Researcher: The target is a YCII-related domain-containing protein from Pleosporales, possibly just one domain of it.

Target sequence: MATGSAPLQEWLVIIPDHVGALNKRLAARPKHLEGLKKDREDLWLWGGAMLEEPIEPGSTDPPKMKGSAMLIGAKTKEEVIERVKKDVYVDEGVWDLEKIQIIPFKSALRKAL

Starting minibinder: QEFPPLELSDAVVDEILAEFRRNGVEPIDEEDQREMILKFAREGDYSWFLDIISRKTLRRLLAKQ

The two are predicted to dock like this:
Amino acid sequence: MATGSAPLQEWLVIIPDHVGALNKRLAARPKHLEGLKKDREDLWLWGGAMLEEPIEPGSTDPPKMKGSAMLIGAKTKEEVIERVKKDVYVDEGVWDLEKIQIIPFKSALRKAL
Amino acid sequence: QEFPPLELSDAVVDEILAEFRRNGVEPIDEEDQREMILKFAREGDYSWFLDIISRKTLRRLLAKQ
Repeated sequence: MATGSAPLQEWLVIIPDHVGALNKRLAARPKHLEGLKKDREDLWLWGGAMLEEPIEPGSTDPPKMKGSAMLIGAKTKEEVIERVKKDVYVDEGVWDLEKIQIIPFKSALRKAL
Repeated sequence: QEFPPLELSDAVVDEILAEFRRNGVEPIDEEDQREMILKFAREGDYSWFLDIISRKTLRRLLAKQ
């Protein structure tokens, strides 16, 4: 049975960075963001960087990022895996794919701070 | 707006690249990174810069513009 016409599902994706990958992440971030912009509009529903610690109020120091968390719209888990593997963060040694979590998700509430 | 949209000179872009390297961030491709610095500055979107360097440092570098 072909799955190409299946409706989109939501997938919660959590990808820790390799230990010590912060500078590689920062170097690759522009290409990563460019890649996200070229993807279909309903693929990256939200996303952001996981942090080592909360941002202190009033701090001007750069945040210490340690991974990514995102919600992906895709027909299958395989489609999610395919897109994640192509990301510049994989080739540049940022994302530790051995620790990836891909969890089917059903959104109930989404608000901006 | 502390950091407005700007068309950065080559000299300021050089300073920003040097400061990124000072913070341990080497470009994957220097020409691509220069283009992204110019693009984000034109858009007034300095979030990537501030992930690497402090606001004080960015303010000082952009003041040379």

Modeller: All structures and binding changes here are computed predictions, not laboratory measurements.

Researcher: Step 1 is I28F. The binder's I28, in a loop, rests against the target's A27, A28 and E92. Is this predicted to be a gain-of-affinity mutation?

Modeller: No, it reduces predicted affinity, so the starting design remains the reference, the best so far. The variant has no reliable placement on the target. A rigid ring may fit poorly where the compact isoleucine sits.

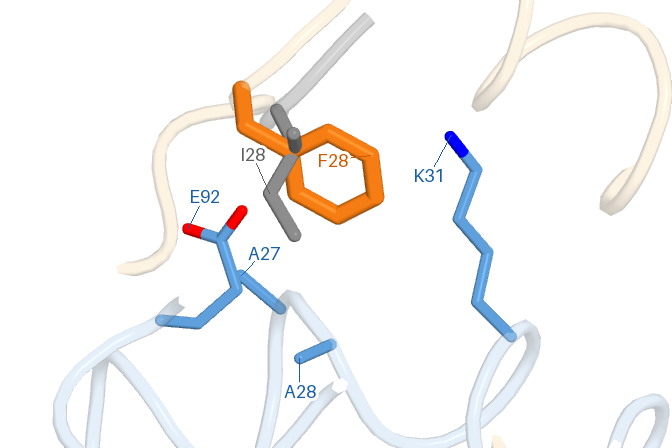
Binder mutation I28F near target A27, A28, K31 and E92, with the old side chain gray, the new one orange and target residues blue. Each close-up shows one of several predicted models, with close polar atoms joined by dashes; the discussion ignores those that don't recur across predictions.

Researcher: Step 2 is V25L+I52L. The binder's loop residue V25 contacts target N23, L26 and A27, while I52, in its third helix, also meets target L26. Is this an upgrade?

Modeller: No, a predicted downgrade, and the binding arrangement becomes uncertain. Both mutations keep hydrophobic character but move the side chain's branch point, so shape may matter around target L26. Either could be responsible.

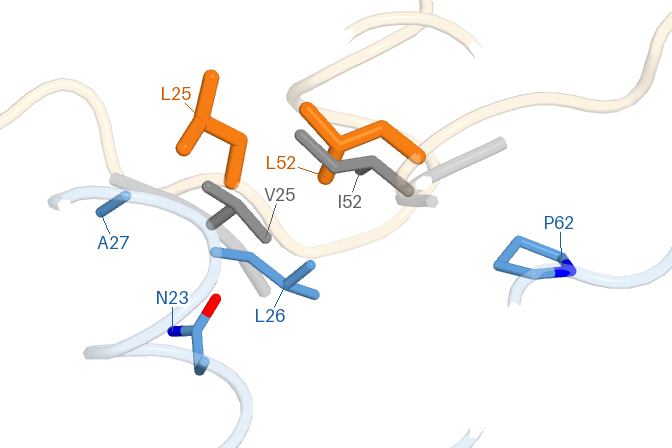
V25L+I52L with target N23, L26, A27 and P62.

Researcher: Step 3 is I53V+S54A, in a binder loop. I53 grazes target P62, and S54 grazes target T60 and P62. Does this sacrifice binding strength?

Modeller: Yes, predicted strength is sacrificed, and the complex cannot be modelled with confidence. Such faint original contacts don't explain the loss.

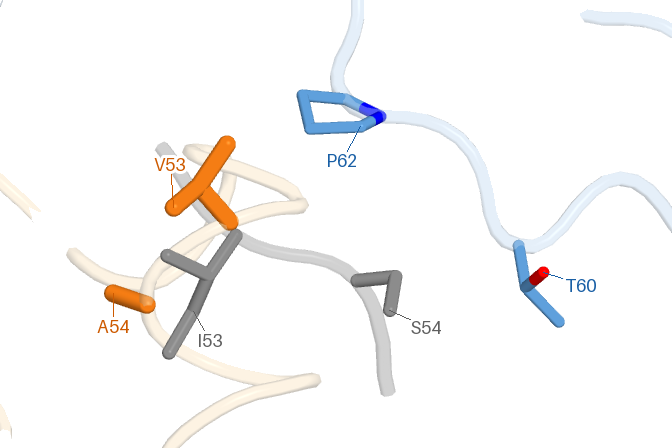
I53V+S54A overlaid on the reference pose, near target T60 and P62.

Researcher: Step 4 is Q33M+M36L, in the binder's second helix. Q33 only brushes target A27, and M36 lies against target P30 and E34. Does affinity rise?

Modeller: No, predicted affinity is about unchanged, and neither mutation is kept. M33 settles against target A27, but L36 reaches only target P30, and binder W48 loses its contact with target R29. A gain and a loss may be cancelling.

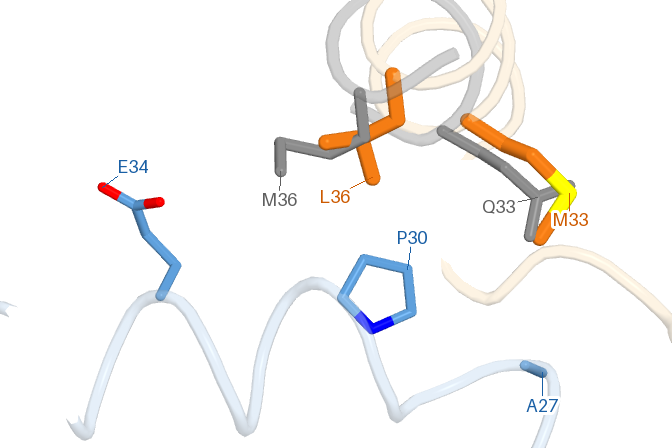
Q33M+M36L with target A27, P30 and E34.

Researcher: Step 5 is I52R, replacing the binder isoleucine that touches target L26. Is it an upgrade?

Modeller: No, a downgrade in the prediction, with no dependable docking. Arginine probably suits this spot poorly, since it brings a charge to a hydrophobic contact near the target's own positive R29.

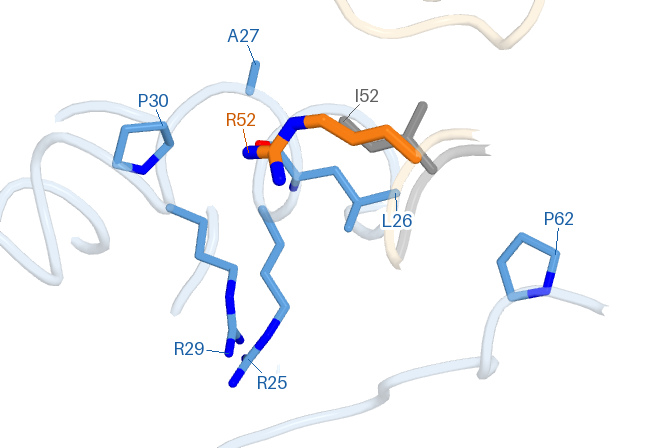
I52R overlaid on the reference pose, with target R25, L26, A27, R29, P30 and P62.

Researcher: Step 6 is M36Y, at the binder methionine lying against target P30 and E34. Does it cost binding strength?

Modeller: No, predicted strength improves greatly, and this becomes the reference. Y36 keeps those contacts and hydrogen-bonds to target E34, while binder F40 now meets target P30. Tyrosine plausibly suits this stretch of target helix because it offers a flat ring to the proline and a hydroxyl to the glutamate.

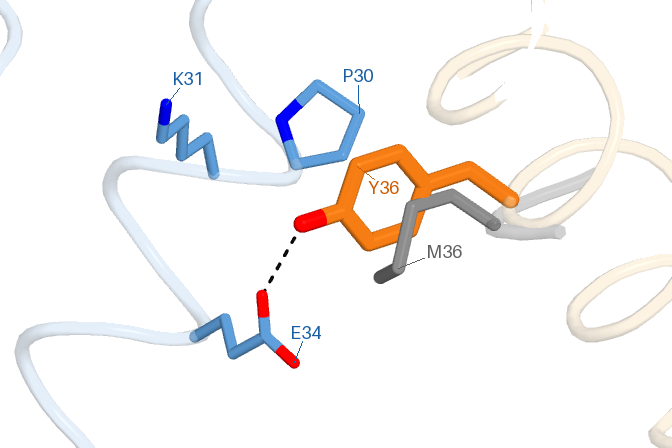
M36Y with target P30, K31 and E34.

Researcher: Step 7 is L50R+D51E, in the binder's third helix. L50 skims target P62 and P63. D51 forms a salt bridge with target R29 and touches target P63 and M65. Is there a gain in affinity?

Modeller: Yes, predicted affinity improves, and both mutations join the reference. R50 hydrogen-bonds to the backbone of target T60. E51 keeps the aspartate's contacts and also lies along target R29. Longer reach may help at both positions, but this step can't divide the credit.

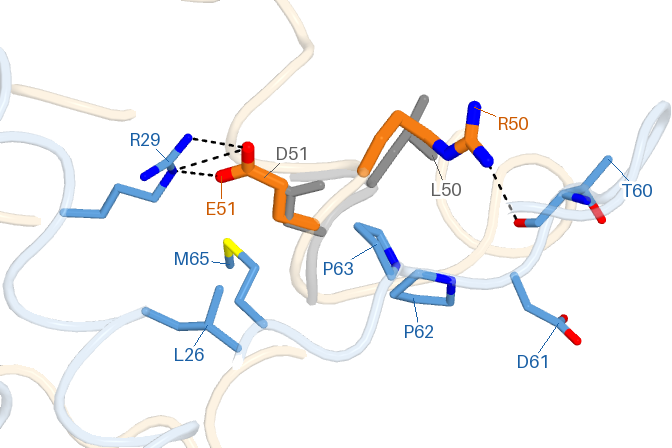
L50R+D51E with target L26, R29, T60, D61, P62, P63 and M65.

Researcher: Step 8 is E31A. The binder's E31, in the second helix, has no lasting contact with the target. Is this an upgrade?

Modeller: No, more of a predicted sidegrade, and it isn't carried forward. The alanine makes no lasting contact either, so this side chain seems to matter little to the interface.

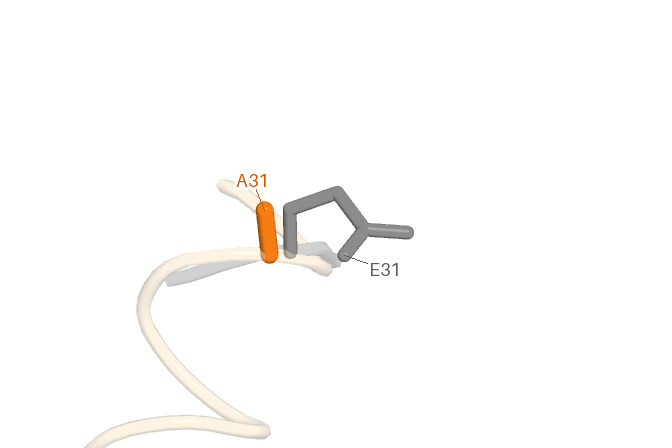
E31A, with no target residue close enough to be drawn.

Researcher: Step 9 is I28Y, at the binder loop position touching target A27, A28 and E92. Is binding strength sacrificed?

Modeller: Yes, predicted strength drops. Y28 keeps those neighbours and adds target K31, and salt bridges form from binder D32 to target K31 and from binder K39 to target E34. However, the hydrogen bonds from binder Y36 and R50 disappear, as does binder W48's contact with target R29. Taken with I28F, this suggests that a ring here disturbs how the whole binder sits.

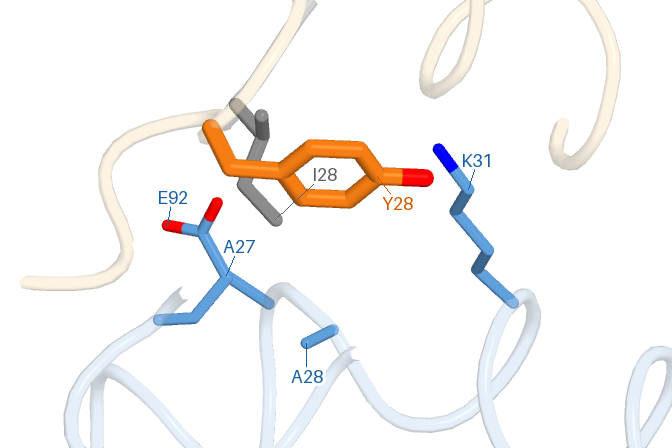
I28Y with target A27, A28, K31 and E92.

Researcher: Step 10 is F40L. The binder's F40, in the second helix, leans on target P30. Is this a gain-of-affinity mutation?

Modeller: No, it lowers predicted affinity. L40 holds no stable contact with the target. Leucine is hydrophobic too, but it probably lacks the reach and flat face needed to cover the proline.

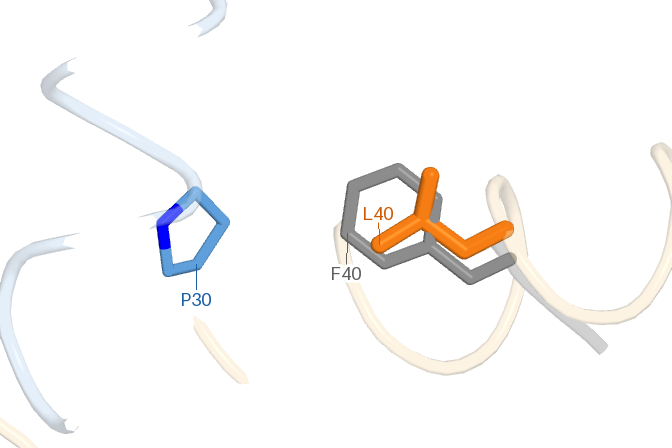
F40L beside target P30.

Researcher: Step 11 is E51F. The binder's E51 pairs with the charge of target R29 and lies against that residue and target P63 and M65. Is it an upgrade?

Modeller: No, a large predicted downgrade. F51 touches the same residues and target L26 as well, but cannot form the salt bridge. Extra hydrophobic contact apparently doesn't make up for leaving the arginine without its partner.

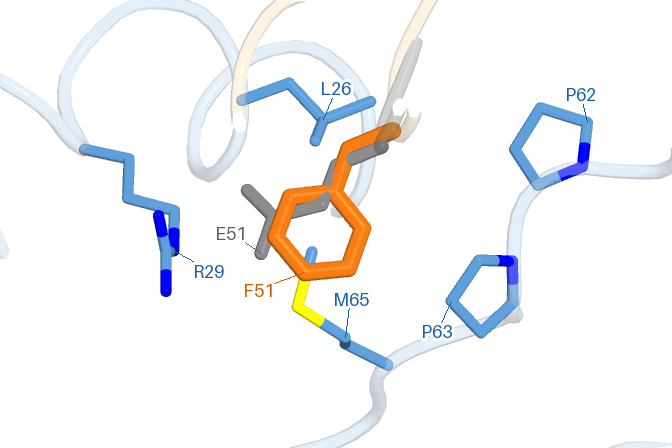
E51F with target L26, R29, P62, P63 and M65.

Researcher: Step 12 is G24V. The binder's G24, in a loop, makes a backbone hydrogen bond to target N23. Does this give up binding strength?

Modeller: Yes, predicted strength falls sharply. V24 keeps the hydrogen bond and adds side-chain contact with target N23, so the contacts don't account for it. Glycine allows backbone angles that valine resists, and the loop may need them.

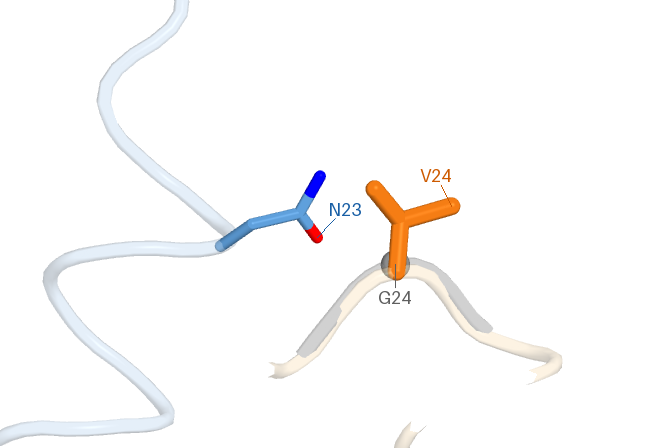
G24V beside target N23.

Researcher: Step 13 is Y36L. The binder's Y36 now covers target P30, K31 and E34, and hydrogen-bonds to that glutamate. Does affinity improve?

Modeller: No, predicted affinity is greatly reduced. L36 contacts only target P30. Binder I28 also loses target A27, and binder W48 loses target R29, as it does with leucine here in step 4. The shorter side chain seems unable to span this surface or steady the surrounding contacts.

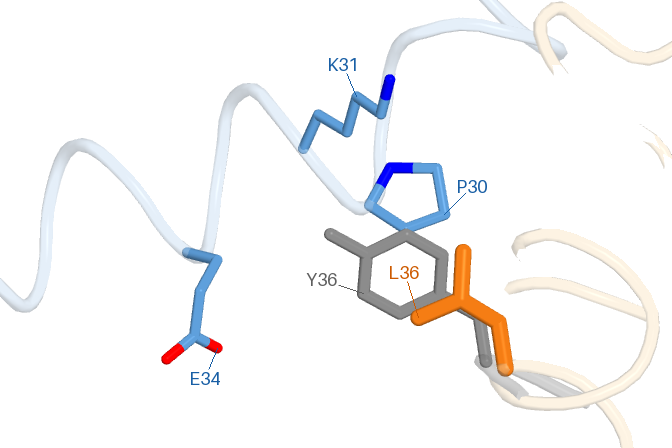
Y36L with target P30, K31 and E34.

Researcher: Step 14 is Q33M+F40Y. In this reference, binder Q33 has no persistent target contact, and binder F40 rests on target P30. Is this an upgrade?

Modeller: Yes, a predicted upgrade, and both mutations enter the reference. M33 meets target A27. Y40 stays on target P30 and hydrogen-bonds to target E34, while binder Y36 gives up its bond to that residue. Binder K39 also forms a salt bridge with target E34. The added hydrophobic contact and the rearranged polar ones could each help, and neither mutation is tested alone.

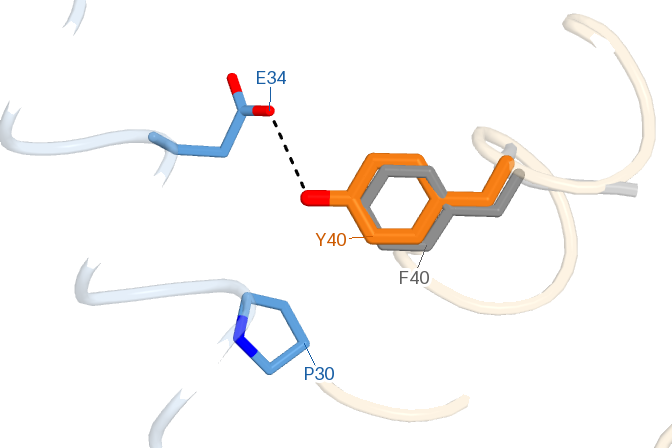
F40Y, one of the step's mutations, with target P30 and E34.

Researcher: Step 15 is D32E+S54P. Binder D32, in the second helix, has no regular target contact at this point, and binder S54 just grazes target T60 and P62. Is strength sacrificed?

Modeller: Yes, heavily so in the prediction, and no trustworthy placement emerges. The original contacts offer no explanation. Proline could constrain the loop, or the longer glutamate could disturb its surroundings, but this step can't separate them.

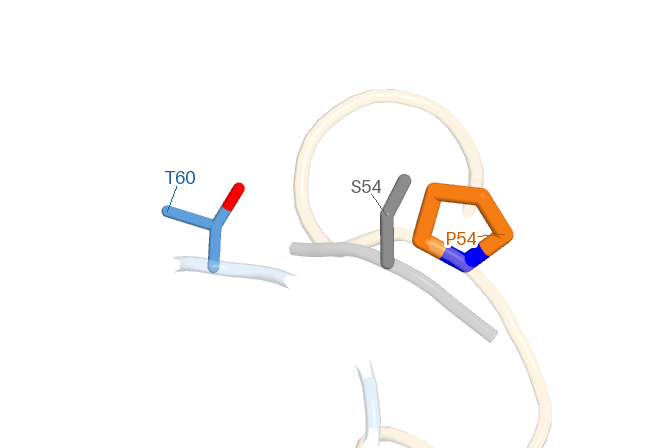
S54P from this step overlaid on the reference pose, near target T60.

Researcher: Step 16 is E51W+R55V. Binder E51 has its salt bridge to target R29 and lies by target P63 and M65. R55, in the binder's fourth helix, lightly touches target T60. Is affinity gained?

Modeller: No, predicted affinity is much reduced. W51 adds contact with target L26 but loses the salt bridge, and V55 still only brushes target T60. Binder K39 and Y40 lose their bonds to target E34, and binder R50 loses its bond to target T60. The resemblance to E51F points to position 51, though R55V may contribute.

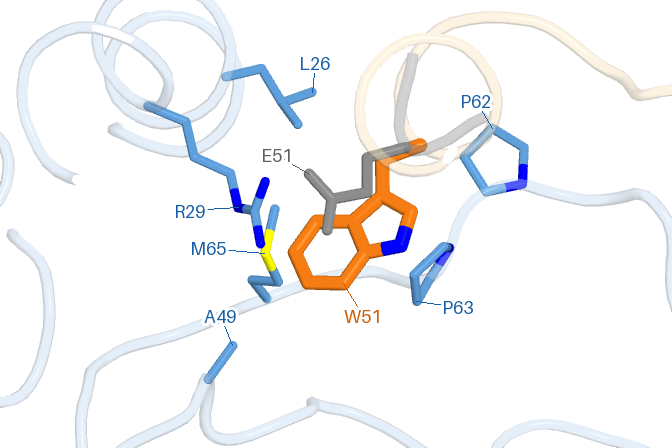
E51W from this step with target L26, R29, A49, P62, P63 and M65.

Researcher: Step 17 is E26R+M33K. The binder's loop residue E26 skims target A27, and binder M33 sits against the same alanine. Is this an upgrade?

Modeller: No, a severe predicted downgrade, with the binder's position left uncertain. Both mutations add positive charge near a small hydrophobic residue, on a target helix that already carries R29 and K31. That mismatch is a plausible cause, but it can't be pinned on either one.

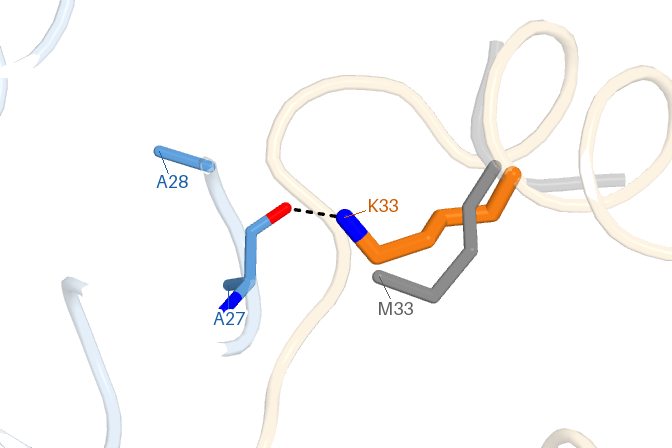
M33K from this step with target A27 and A28.

Researcher: Step 18 is S54P alone, at the binder serine grazing target T60 and P62. Does it sacrifice binding strength?

Modeller: No, predicted strength is preserved, though without a gain, so the reference stands. P54 nestles against target P62. Since proline is tolerated here, the loss in step 15 likely comes from D32E or from the combination.

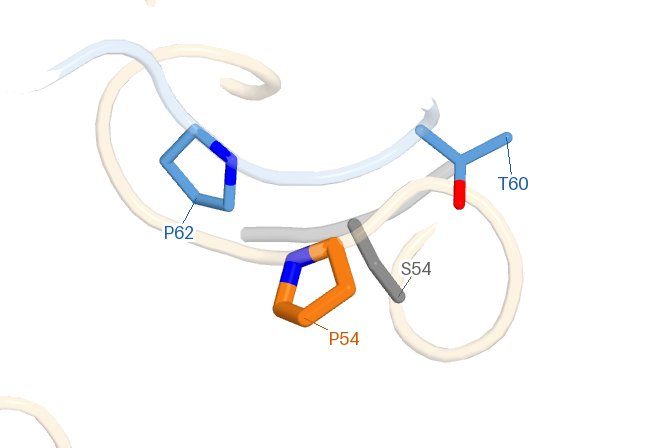
S54P with target T60 and P62.

Researcher: Step 19 is E51D, shortening the binder glutamate that pairs with target R29 and touches target P63 and M65. Is this a gain-of-affinity mutation?

Modeller: No, it reduces predicted affinity. D51 keeps target P63 and M65 but loses target R29, and binder Y40 loses its hydrogen bond to target E34. Aspartate does reach the arginine in the starting design, but glutamate's extra length seems to matter in the present arrangement. That suggests D51E contributes to the gain in step 7.

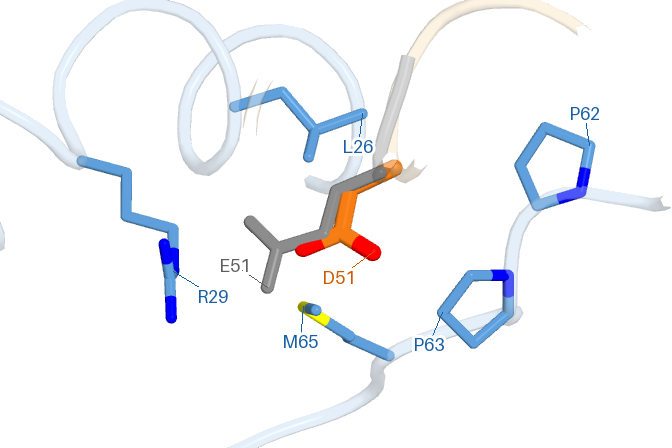
E51D with target L26, R29, P62, P63 and M65.

Researcher: Which design is best overall?

Modeller: The one from step 14, carrying Q33M+M36Y+F40Y+L50R+D51E. It is predicted to bind far better than the starting design, and its interface is modelled with confidence.

Final sequence: QEFPPLELSDAVVDEILAEFRRNGVEPIDEEDMREYILKYAREGDYSWFREIISRKTLRRLLAKQ

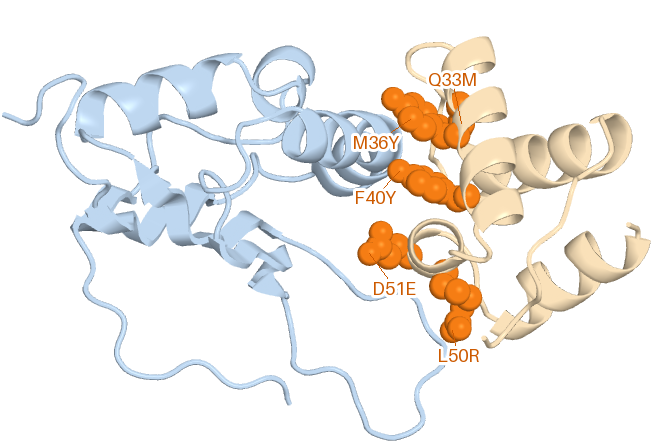
The whole final complex, with the target pale blue, the binder pale orange and side chains that differ from the start as orange spheres.

Researcher: What does this target want from a binder?

Modeller: The predictions favor aromatic rings around target P30, supplied by binder Y36 and Y40, with a tyrosine hydroxyl and binder K39 available to target E34. Binder W48 also contacts target R29 and P30 and hydrogen-bonds to the backbone of target L26, though it is never varied. Target R29 is best served by glutamate at binder position 51, which offers both negative charge and reach. Next to it, binder R50 bonds to the backbone of target T60, although its separate value is unknown.

Around target L26, A27 and A28, the predictions favor non-aromatic hydrophobic side chains, namely binder V25, I28, M33 and I52, with glycine kept at binder position 24.

In the binder, they argue against rings at 28 or 51, leucine in place of the rings at 36 or 40, valine at 24, and added positive charge facing target L26 and A27. Extra contacts alone are a poor guide, since several variants touch more of the target yet are predicted to bind less well.